Nanobody variants against a bacterial hemerythrin domain-containing protein

The target is a hemerythrin domain-containing protein from bacteria, with the sequence: MDHPASEAKVVEVKRVTRLHCLTSDHHHALVLSRRIREVAARGRLDSALCADATRRYETELSPHFAVEEDELLPALRGGGRQDLVDRTLGEHAAIRASLAEAEAGDLRALEQFGVLLEAHVRFEEGELFPACEAIVGDEVLARVAHRAPKGKAPRY

The starting nanobody (VHH), numbered sequentially along the chain rather than by an antibody scheme, is: QVQLVESGGGLVQPGGSLRLSCVDSRSISDLDNLNWYRQAPGKERELVAALYLSRYTYYADSVKGRFTISRDNAKNTVYLQMRDLKPEDTAVYYCNLYDPDRGSDTPWGQGTQVTVSS

Folding the sequences together gives this model.
């Protein structure tokens, strides 16, 4: 009889493999968010870090969110997980709003962007993507893999 | 473990108003993401409104302009003000927090029933 721990490890590896194009983006997002939060903790947020976050949003996060919103969320809605769809859209909206306020000069909002982004990545890896693996068909997953941005590691 | 208690539901006529409350015996942190969900009989639970970091709001399309989420830190309470209620709003309403340590929302409470009927 198999042990539960063995099945958990197999599921974790399988999940990473099937949506790895989007989880690769998550690594870059986590690095950015954690850097923002570290700098905020030292009281050193500045406009240069905000400009870097804006560039990373435009080149990496915005296309990543678009792939999720265009491909994954409609399939989840059709598969009966409206709760995950609504939460994803709400968290995307909060991330966009916090960055827009930071760009307007409110550097406290840049810290909030970092907090929201990290929590959102954890939600996607812990809840959203496992549900997608279970519900979303192979054709949709293939389109996601084709469309997903191929981000570069940030330099810090 | 956070324990959230919902209240303020009741029977109202279409077009009426209710204010739901969500109270925690412990302090609700400004860093928490607070959610109101609802579930009608035979339907899936859906997110109705959320308040992120006590600042950023989200509303489902079906309730935009009619529902308002707010917070009173002095009373450690989150509110859902519902106006212009419709029969489609009939459901049990639940609040919860996103728990970053668990990577999931906190356990569901008993909820509070809202019934909109003529």
């Amino acid at each position: 009889m198999d042990h539960p721990a063995s099945e958990a490890k197999v599921v974790e590896v399988k999940r990473v493999t099937r949506l790895h194009c989007l989880t690769s983006d998550h690594h870059h997002a986590l690095v950015l968010s954690r850097r923002i939060r570290e700098v905020a903790a030292r009281g050193r947020l500045d406009s240069a870090l905000c400009a870097d976050a804006t560039r990373r949003y435009e080149t990496e996060l915005s296309p990543h969110f678009a792939v999720e919103e265009d491909e994954l969320l409609p399939a989840l809605r059709g598969g009966g997980r409206q709760d995950l769809v609504d939460r994803t859209l709400g968290e995307h909206a909060a991330i966009r709003a916090s960055l827009a306020e930071a760009e307007a000069g409110d550097l406290r909002a840049l810290e909030q962007f970092g907090v929201l982004l990290e929590a959102h990545v954890r939600f996607e890896e812990g809840e959203l993507f496992p549900a997608c693996e279970a519900i979303v068909g192979d054709e949709v997953l293939a389109r996601v893999a084709h469309r997903a941005p191929k981000g570069k590691a940030p330099r810090y | 473990q956070v324990q959230l208690v919902e209240s303020g539901g009741g029977l109202v006529q279409p077009g009426g108003s209710l204010r739901l409350s969500c109270v925690d015996s412990r302090s609700i942190s400004d860093l928490d993401n607070l959610n109101w969900y609802r579930q009608a009989p035979g339907k899936e639970r859906e997110l109705v409104a959320a308040l992120y970091l006590s600042r950023y709001t989200y509303y489902a399309d079906s309730v935009k302009g009619r529902f308002t989420i707010s917070r009173d830190n002095a009373k450690n309470t989150v509110y859902l003000q519902m106006r212009d209620l419709k029969p489609e709003d009939t459901a049990v309403y639940y609040c919860n927090l996103y728990d970053p340590d668990r990577g999931s929302d906190t356990p569901w409470g008993q909820g509070t029933q809202v019934t909109v009927s003529s």

All structures and changes in binding described here are computed predictions, not measurements.

The first variant is p.Tyr56Phe in the binder's CDR2. Tyr56 lies against target Ala94, Ala97, Ser98, Glu101, Gln112 and Leu116, and hydrogen bonds to Glu101 and Gln112. The substitution is expected to enhance affinity. Phe56 gives up the hydrogen bonds and the Glu101 contact but keeps the remaining packing, while binder Tyr52 and Tyr98 gain hydrogen bonds to the target's Glu91 backbone and Glu127, respectively. This largely nonpolar helical patch seems to value the ring more than the hydroxyl. The variant becomes the template, the best design so far, on which further substitutions are made.

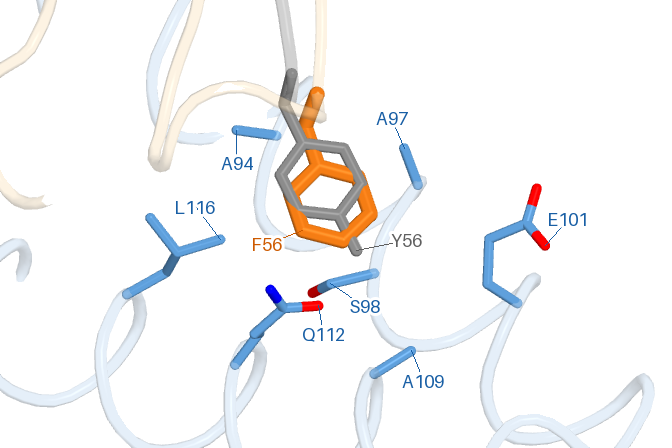
Close-up of p.Tyr56Phe near Ala94, Ala97, Ser98, Glu101, Gln112 and Leu116, with the old side chain gray, the new one orange and target residues blue. Throughout, dashed lines are the polar contacts of just the one model drawn; the text follows the consensus of the predictions, so the two can differ.

In CDR3, p.Gly103Asp replaces a glycine that only grazes target Glu127. Computed binding goes down, and the template stays. Asp103 rests against target Arg122 and binder Asp101 gains a salt bridge to target Arg37, but the hydrogen bonds just acquired by Tyr52 and Tyr98 disappear. The loop may need glycine's flexibility, or may lack room for a side chain here.

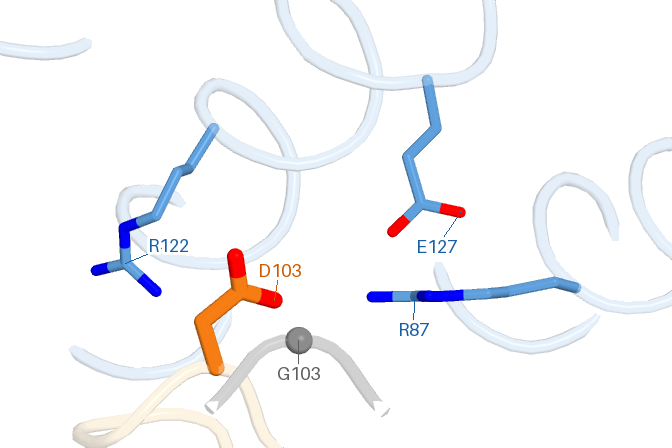
The p.Gly103Asp site with target Arg87, Arg122 and Glu127.

With p.Phe56Lys, a flexible, charged chain replaces the ring that covers target Ala94, Ala97, Ser98, Gln112 and Leu116. The variant underperforms badly in silico and is dropped. No reliable binding arrangement emerges, so its contacts cannot be read. Lysine probably lacks the flat surface that tyrosine and phenylalanine offer, and its charge would be costly to bury.

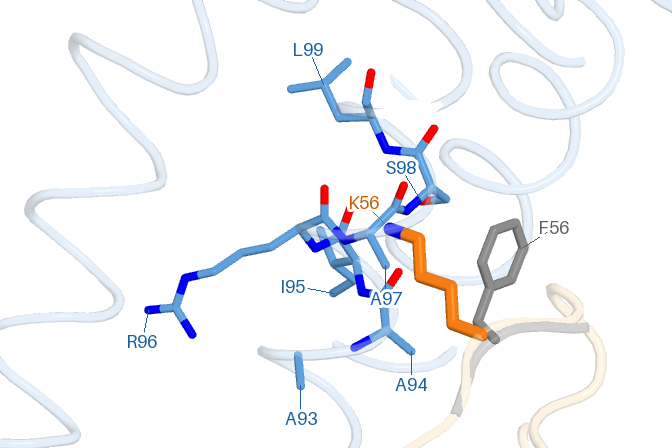
The p.Phe56Lys variant laid onto the template's pose, near target Ala94, Ala97 and Ser98.

Also in CDR2, p.Leu53Gly removes a side chain that nestles against target Gln112, Val115 and Leu116. The modelled interface deteriorates sharply. Gly53 merely brushes Gln112, the binder shifts, and its Leu47, Tyr52 and Arg55 lose hydrogen bonds. A new contact between binder Leu31 and target Glu111 does not compensate. Leucine appears to be a hydrophobic anchor that also positions its neighbours, and the template keeps it.

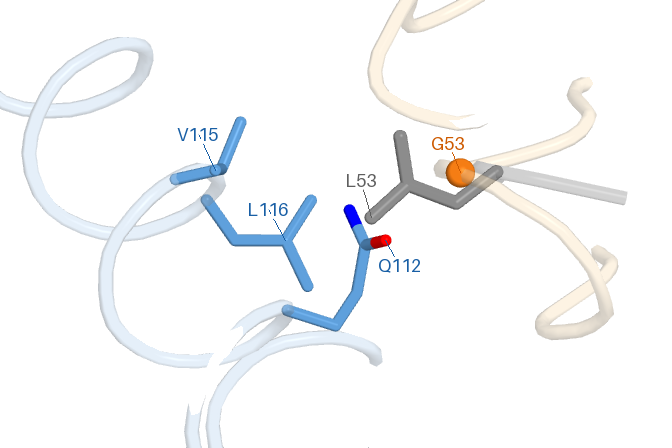
Target Gln112, Val115 and Leu116 around p.Leu53Gly.

The CDR2 substitution p.Tyr58Val alters a residue that sits on target Leu89 and Gly90. It is expected to reduce affinity greatly and is not kept. Val58 reaches Gly90 but not Leu89, and binder Tyr98 loses its hydrogen bond to target Glu127. Glycine leaves a flat stretch on a helix, which a broad ring can probably cover better than a short, branched side chain.

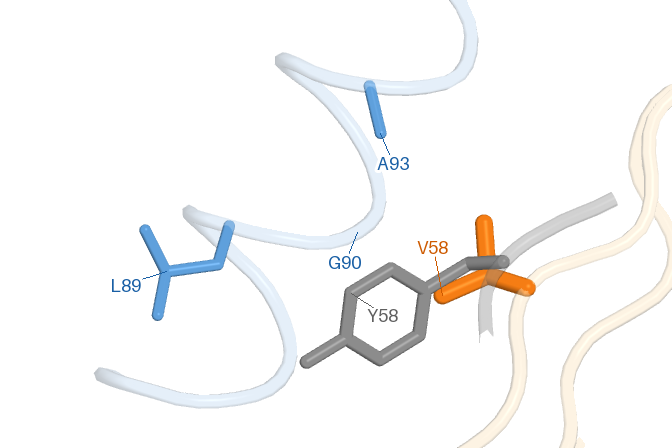
The p.Tyr58Val site beside target Leu89, Gly90 and Ala93.

Back in CDR3, p.Gly103Phe puts a ring where glycine makes only glancing contact with target Glu127. Computed binding falls steeply, and the template is unchanged. The complex cannot be modelled with confidence. Since both an acidic and an aromatic replacement fare worse, the likely requirement is glycine's small size or backbone freedom.

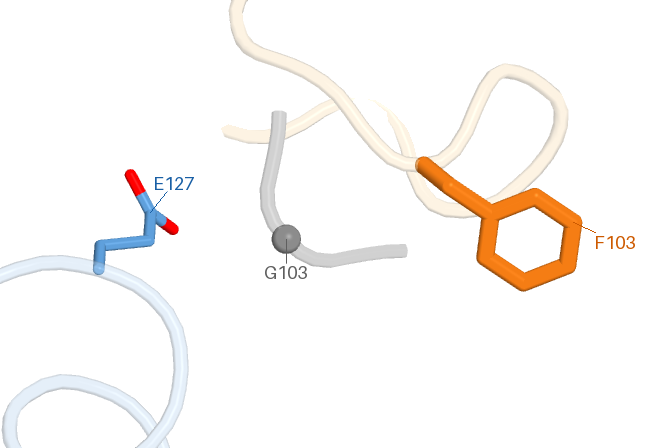
The p.Gly103Phe variant superimposed on the template's pose, next to target Glu127.

The substitution p.Arg55Trp concerns a CDR2 arginine that forms salt bridges with target Glu101 and Asp106 and a hydrogen bond with Gln112, while lying near the like-charged Arg108. This variant underperforms the template by a wide margin in silico and is set aside. Its placement on the target is uncertain. Tryptophan cannot pair with the acidic residues as arginine does, and its bulk may add to the problem.

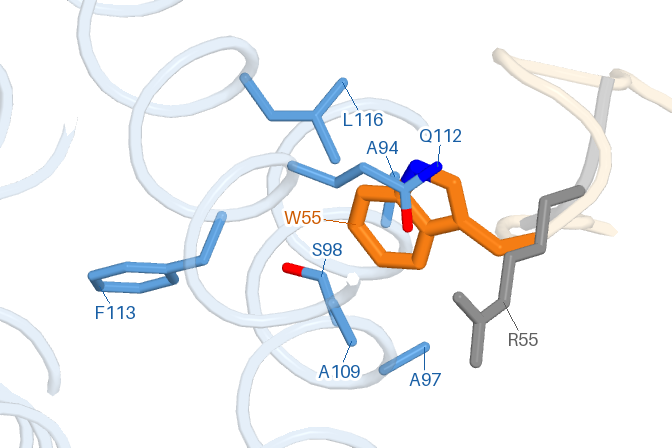
The p.Arg55Trp variant laid onto the template's pose, with target residues including Ala94, Ser98, Ala109, Gln112 and Phe113.

In p.Leu53Ile, the leucine facing target Gln112, Val115 and Leu116 is exchanged for its isomer. The modelled interface deteriorates severely, so Leu53 remains. No dependable pose is found. Isoleucine is similarly hydrophobic but branches closer to the backbone. Together with the glycine result, this suggests that the site needs both leucine's volume and its shape.

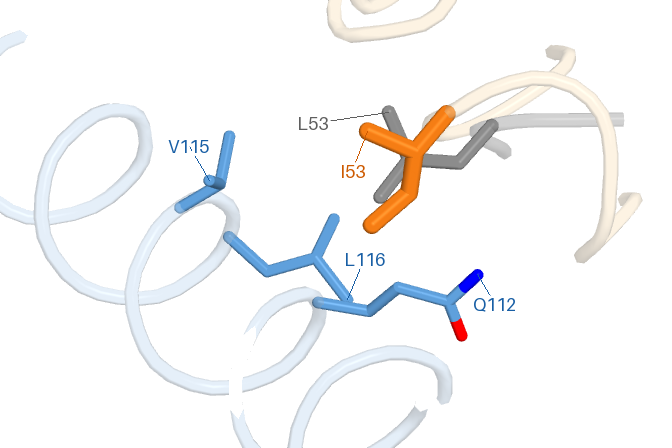
Close-up of p.Leu53Ile with target Gln112, Val115 and Leu116.

In CDR1, p.Asn33Phe replaces an asparagine with no persistent target contact. Computed binding goes up. Phe33 reaches target Ala119, and binder Tyr98 now lies against target Phe123 and hydrogen bonds to its backbone. The earlier bonds from Tyr52 to the Glu91 backbone and from Tyr98 to Glu127 are lost, and binder Asp105 approaches the like-charged Glu127. Added nonpolar contact plausibly outweighs these costs. The template is now p.Asn33Phe/p.Tyr56Phe.

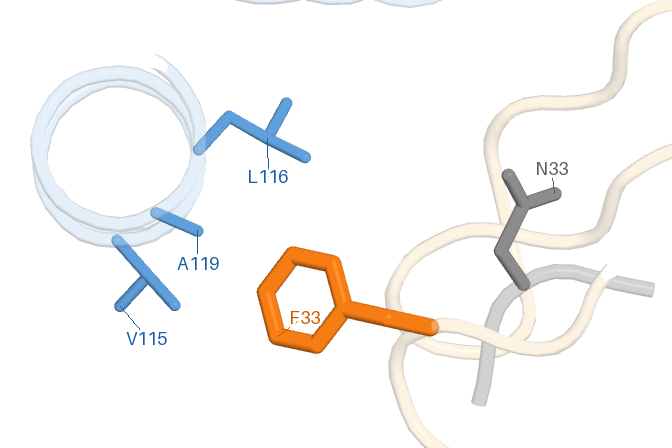
The p.Asn33Phe site facing target Val115, Leu116 and Ala119.

Nearby in CDR1, p.Asp30Ser removes the charge from a residue that does not steadily touch the target. Predicted binding is essentially unchanged, and the substitution is not carried forward. Ser30 is just as uninvolved, which suggests that this position lies outside the working interface.

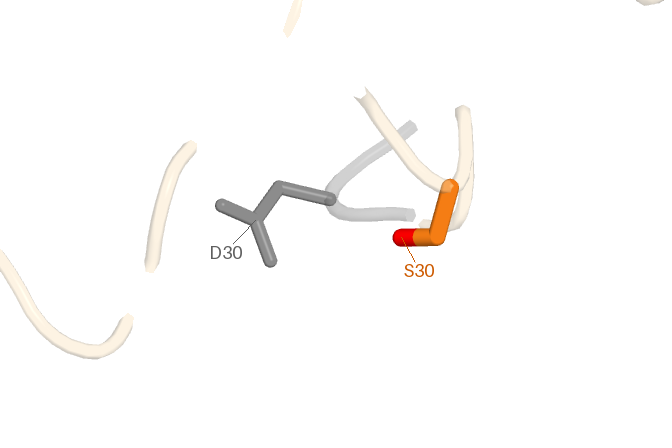
The p.Asp30Ser site, with no target residue close enough to be drawn.

With p.Tyr58Phe, the hydroxyl is removed from a ring that, in the current template, contacts target Asp86 and Gly90. The variant performs about equally in silico, so Tyr58 stays. Phe58 makes the same contacts. Set beside the valine result, this points to the ring as the useful part of the residue.

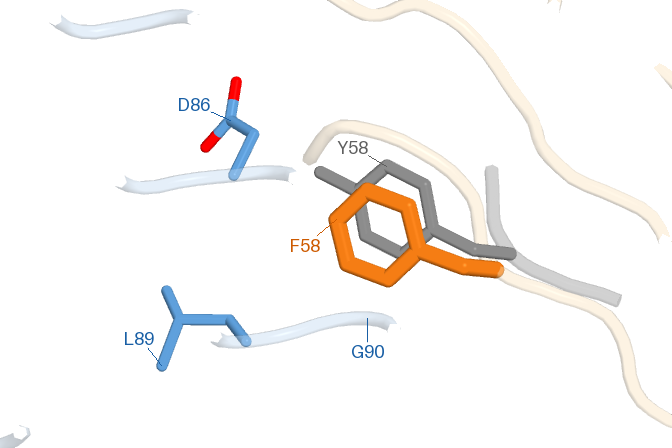
Target Asp86, Leu89 and Gly90 around p.Tyr58Phe.

The CDR3 substitution p.Asp101Ser replaces an aspartate that forms a salt bridge with target Arg122. The modelled interface improves. Ser101 has no lasting target contact, but binder Phe33 now meets target Leu116, Tyr58 meets Leu89, and framework Glu44 hydrogen bonds to the Gln82 backbone. Meanwhile, binder Tyr98 leaves target Phe123 and Pro100 loosens from Ala119. Releasing the salt bridge may let the binder settle better elsewhere, although the contacts do not establish the cause. The template becomes p.Asn33Phe/p.Tyr56Phe/p.Asp101Ser.

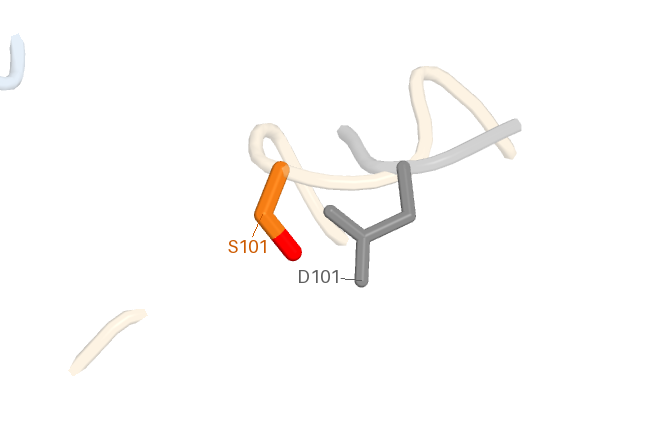
The p.Asp101Ser site with the old binder laid onto the new pose and no target residue near enough to show.

On this template, p.Leu53Gly is tried again, with the leucine still lying against target Gln112, Val115 and Leu116. A large reduction in affinity is expected, and the variant is discarded. Gly53 hardly reaches Gln112, binder Phe56 loses target Leu116, and binder Arg55 and Tyr98 lose their hydrogen bonds to Gln112 and Arg87, respectively. Small packing gains elsewhere do not offset this. The intervening substitutions apparently leave Leu53 just as necessary.

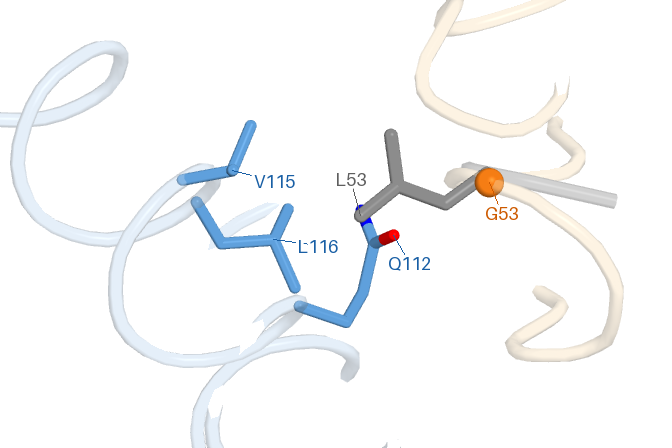
The p.Leu53Gly substitution in the updated template, beside target Gln112, Val115 and Leu116.

In p.Phe33Val, a smaller hydrophobic residue replaces the CDR1 ring, which now rests on target Glu91 and Leu116. Computed binding drops markedly, and the template stands. Val33 makes no steady contact, and binder Glu44 separates from target Gly80 and Gln82, although Tyr52 regains its bond to the Glu91 backbone. Like the original asparagine, valine seems too short to span the gap.

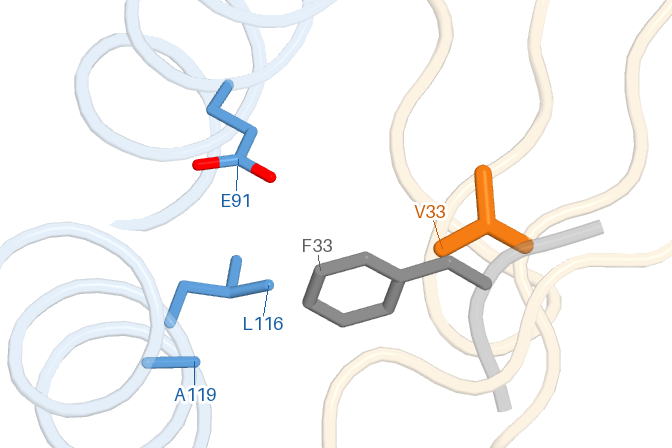
Close-up of p.Phe33Val with target Glu91, Leu116 and Ala119.

The variant p.Phe33Ile puts a somewhat longer aliphatic chain in place of the same ring on target Glu91 and Leu116. It strongly underperforms in silico, and Phe33 is retained. The prediction yields no trustworthy complex. Hydrophobicity alone appears insufficient: the position may need phenylalanine's reach and flatness, or may dislike the branching near the backbone that valine and isoleucine share.

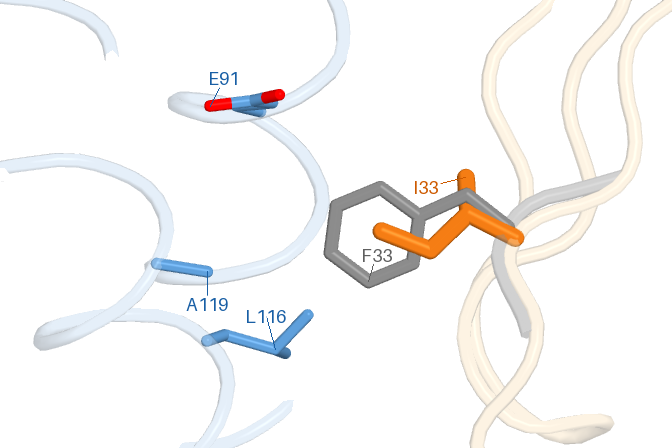
The p.Phe33Ile variant overlaid on the template's pose, near target Glu91, Leu116 and Ala119.

In CDR2, p.Tyr52Leu replaces a ring that spans target Gly90, Glu91, Ala94 and Leu116. The modelled interface deteriorates greatly, and the variant is not adopted. Leu52 keeps only the Leu116 contact and the binder moves, pulling its Glu44 away from target Gly80 and Gln82. Binder Tyr58 now meets target Asp86 and Arg87, and Asp61 meets Gln82. Tyrosine probably steadies the pose by bridging neighbouring helices in a way leucine cannot.

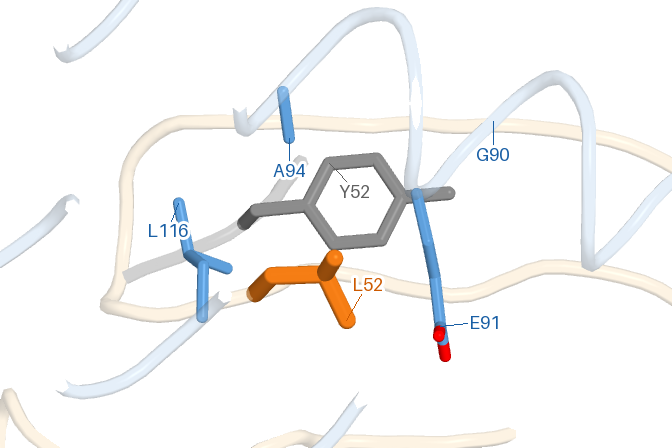
Target Gly90, Glu91, Ala94 and Leu116 around p.Tyr52Leu.

The CDR3 substitution p.Pro100His changes a proline that only skims target Ala119. It is expected to reduce affinity, so Pro100 stays. His100 does lie against Ala119 and hydrogen bond to its backbone, and binder Asp105 gains a salt bridge with target Arg87. However, binder Glu44 loses target Gln82, Tyr98 loses its hydrogen bond to Arg87, and Glu46 approaches the like-charged Asp86. The local gain seems to be outweighed by these changes, perhaps because proline no longer restrains the loop.

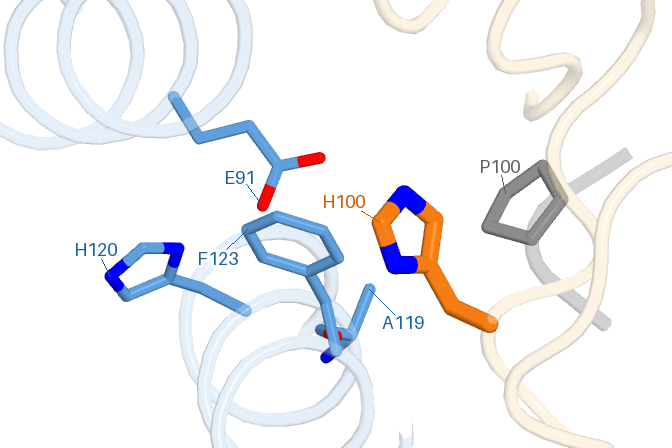
The p.Pro100His site with target Glu91, Ala119, His120 and Phe123.

With p.Tyr58Trp, a larger ring replaces the tyrosine lying on target Leu89 and Gly90. Computed binding stays about level, and the template is kept. Trp58 extends the contact to target Asp86 and binder Arg55 packs against target Glu101, but binder Glu44 loses Gln82. These changes may cancel out. The position appears to accept different aromatic rings without rewarding extra size.

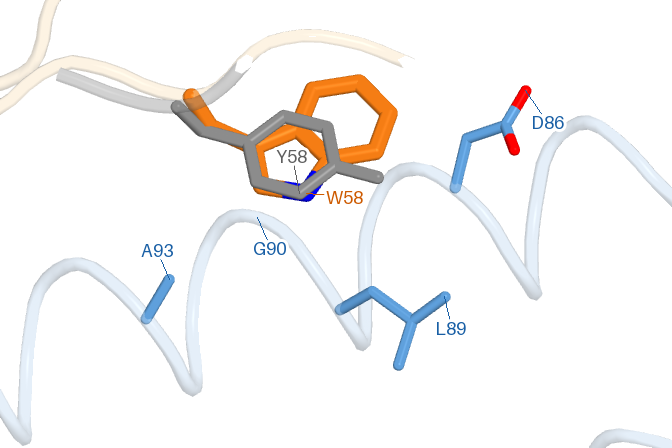
Close-up of p.Tyr58Trp beside target Asp86, Leu89, Gly90 and Ala93.

The best design overall is p.Asn33Phe/p.Tyr56Phe/p.Asp101Ser, which far outperforms the starting nanobody in silico and has a confidently predicted interface. Its sequence is: QVQLVESGGGLVQPGGSLRLSCVDSRSISDLDFLNWYRQAPGKERELVAALYLSRFTYYADSVKGRFTISRDNAKNTVYLQMRDLKPEDTAVYYCNLYDPSRGSDTPWGQGTQVTVSS

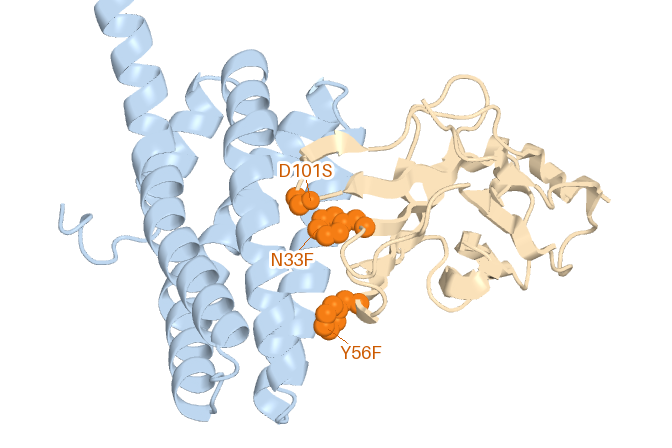
The whole final complex, with the target pale blue, the binder pale orange and the side chains that differ from the start as orange spheres.

The predictions favor a binder that covers the target's helical surface around Gly90, Ala94 and Leu116 with well-fitted hydrophobic side chains, mainly from CDR2. Binder Phe33, Tyr52, Leu53 and Phe56 all converge on target Leu116. Position 53 favors leucine specifically, 52 favors tyrosine over leucine, and 33 and 56 do best with phenylalanine among the residues tried. Position 58 needs an aromatic ring over target Leu89 and Gly90, with tyrosine, phenylalanine and tryptophan about equal.

At the edge of this patch, the predictions favor keeping binder Arg55 paired with target Glu101 and Asp106. Binder Glu44, Leu47 and Tyr98 add contacts with target Gln82, Asp86 and Arg87, respectively, though none was itself varied. In CDR3, Pro100, Ser101 and Gly103 are preferred despite making little direct contact, while CDR1 position 30 appears indifferent between aspartate and serine.

The models argue against shrinking the hydrophobic anchors, using valine or isoleucine as stand-ins for them, placing a charge at binder position 56, or adding a side chain at 103. They also discourage judging a substitution by its polar contacts alone: giving up the Tyr56 hydrogen bonds and the binder's Asp101 salt bridge raises predicted affinity, whereas the variant with a new hydrogen bond from His100 lowers it.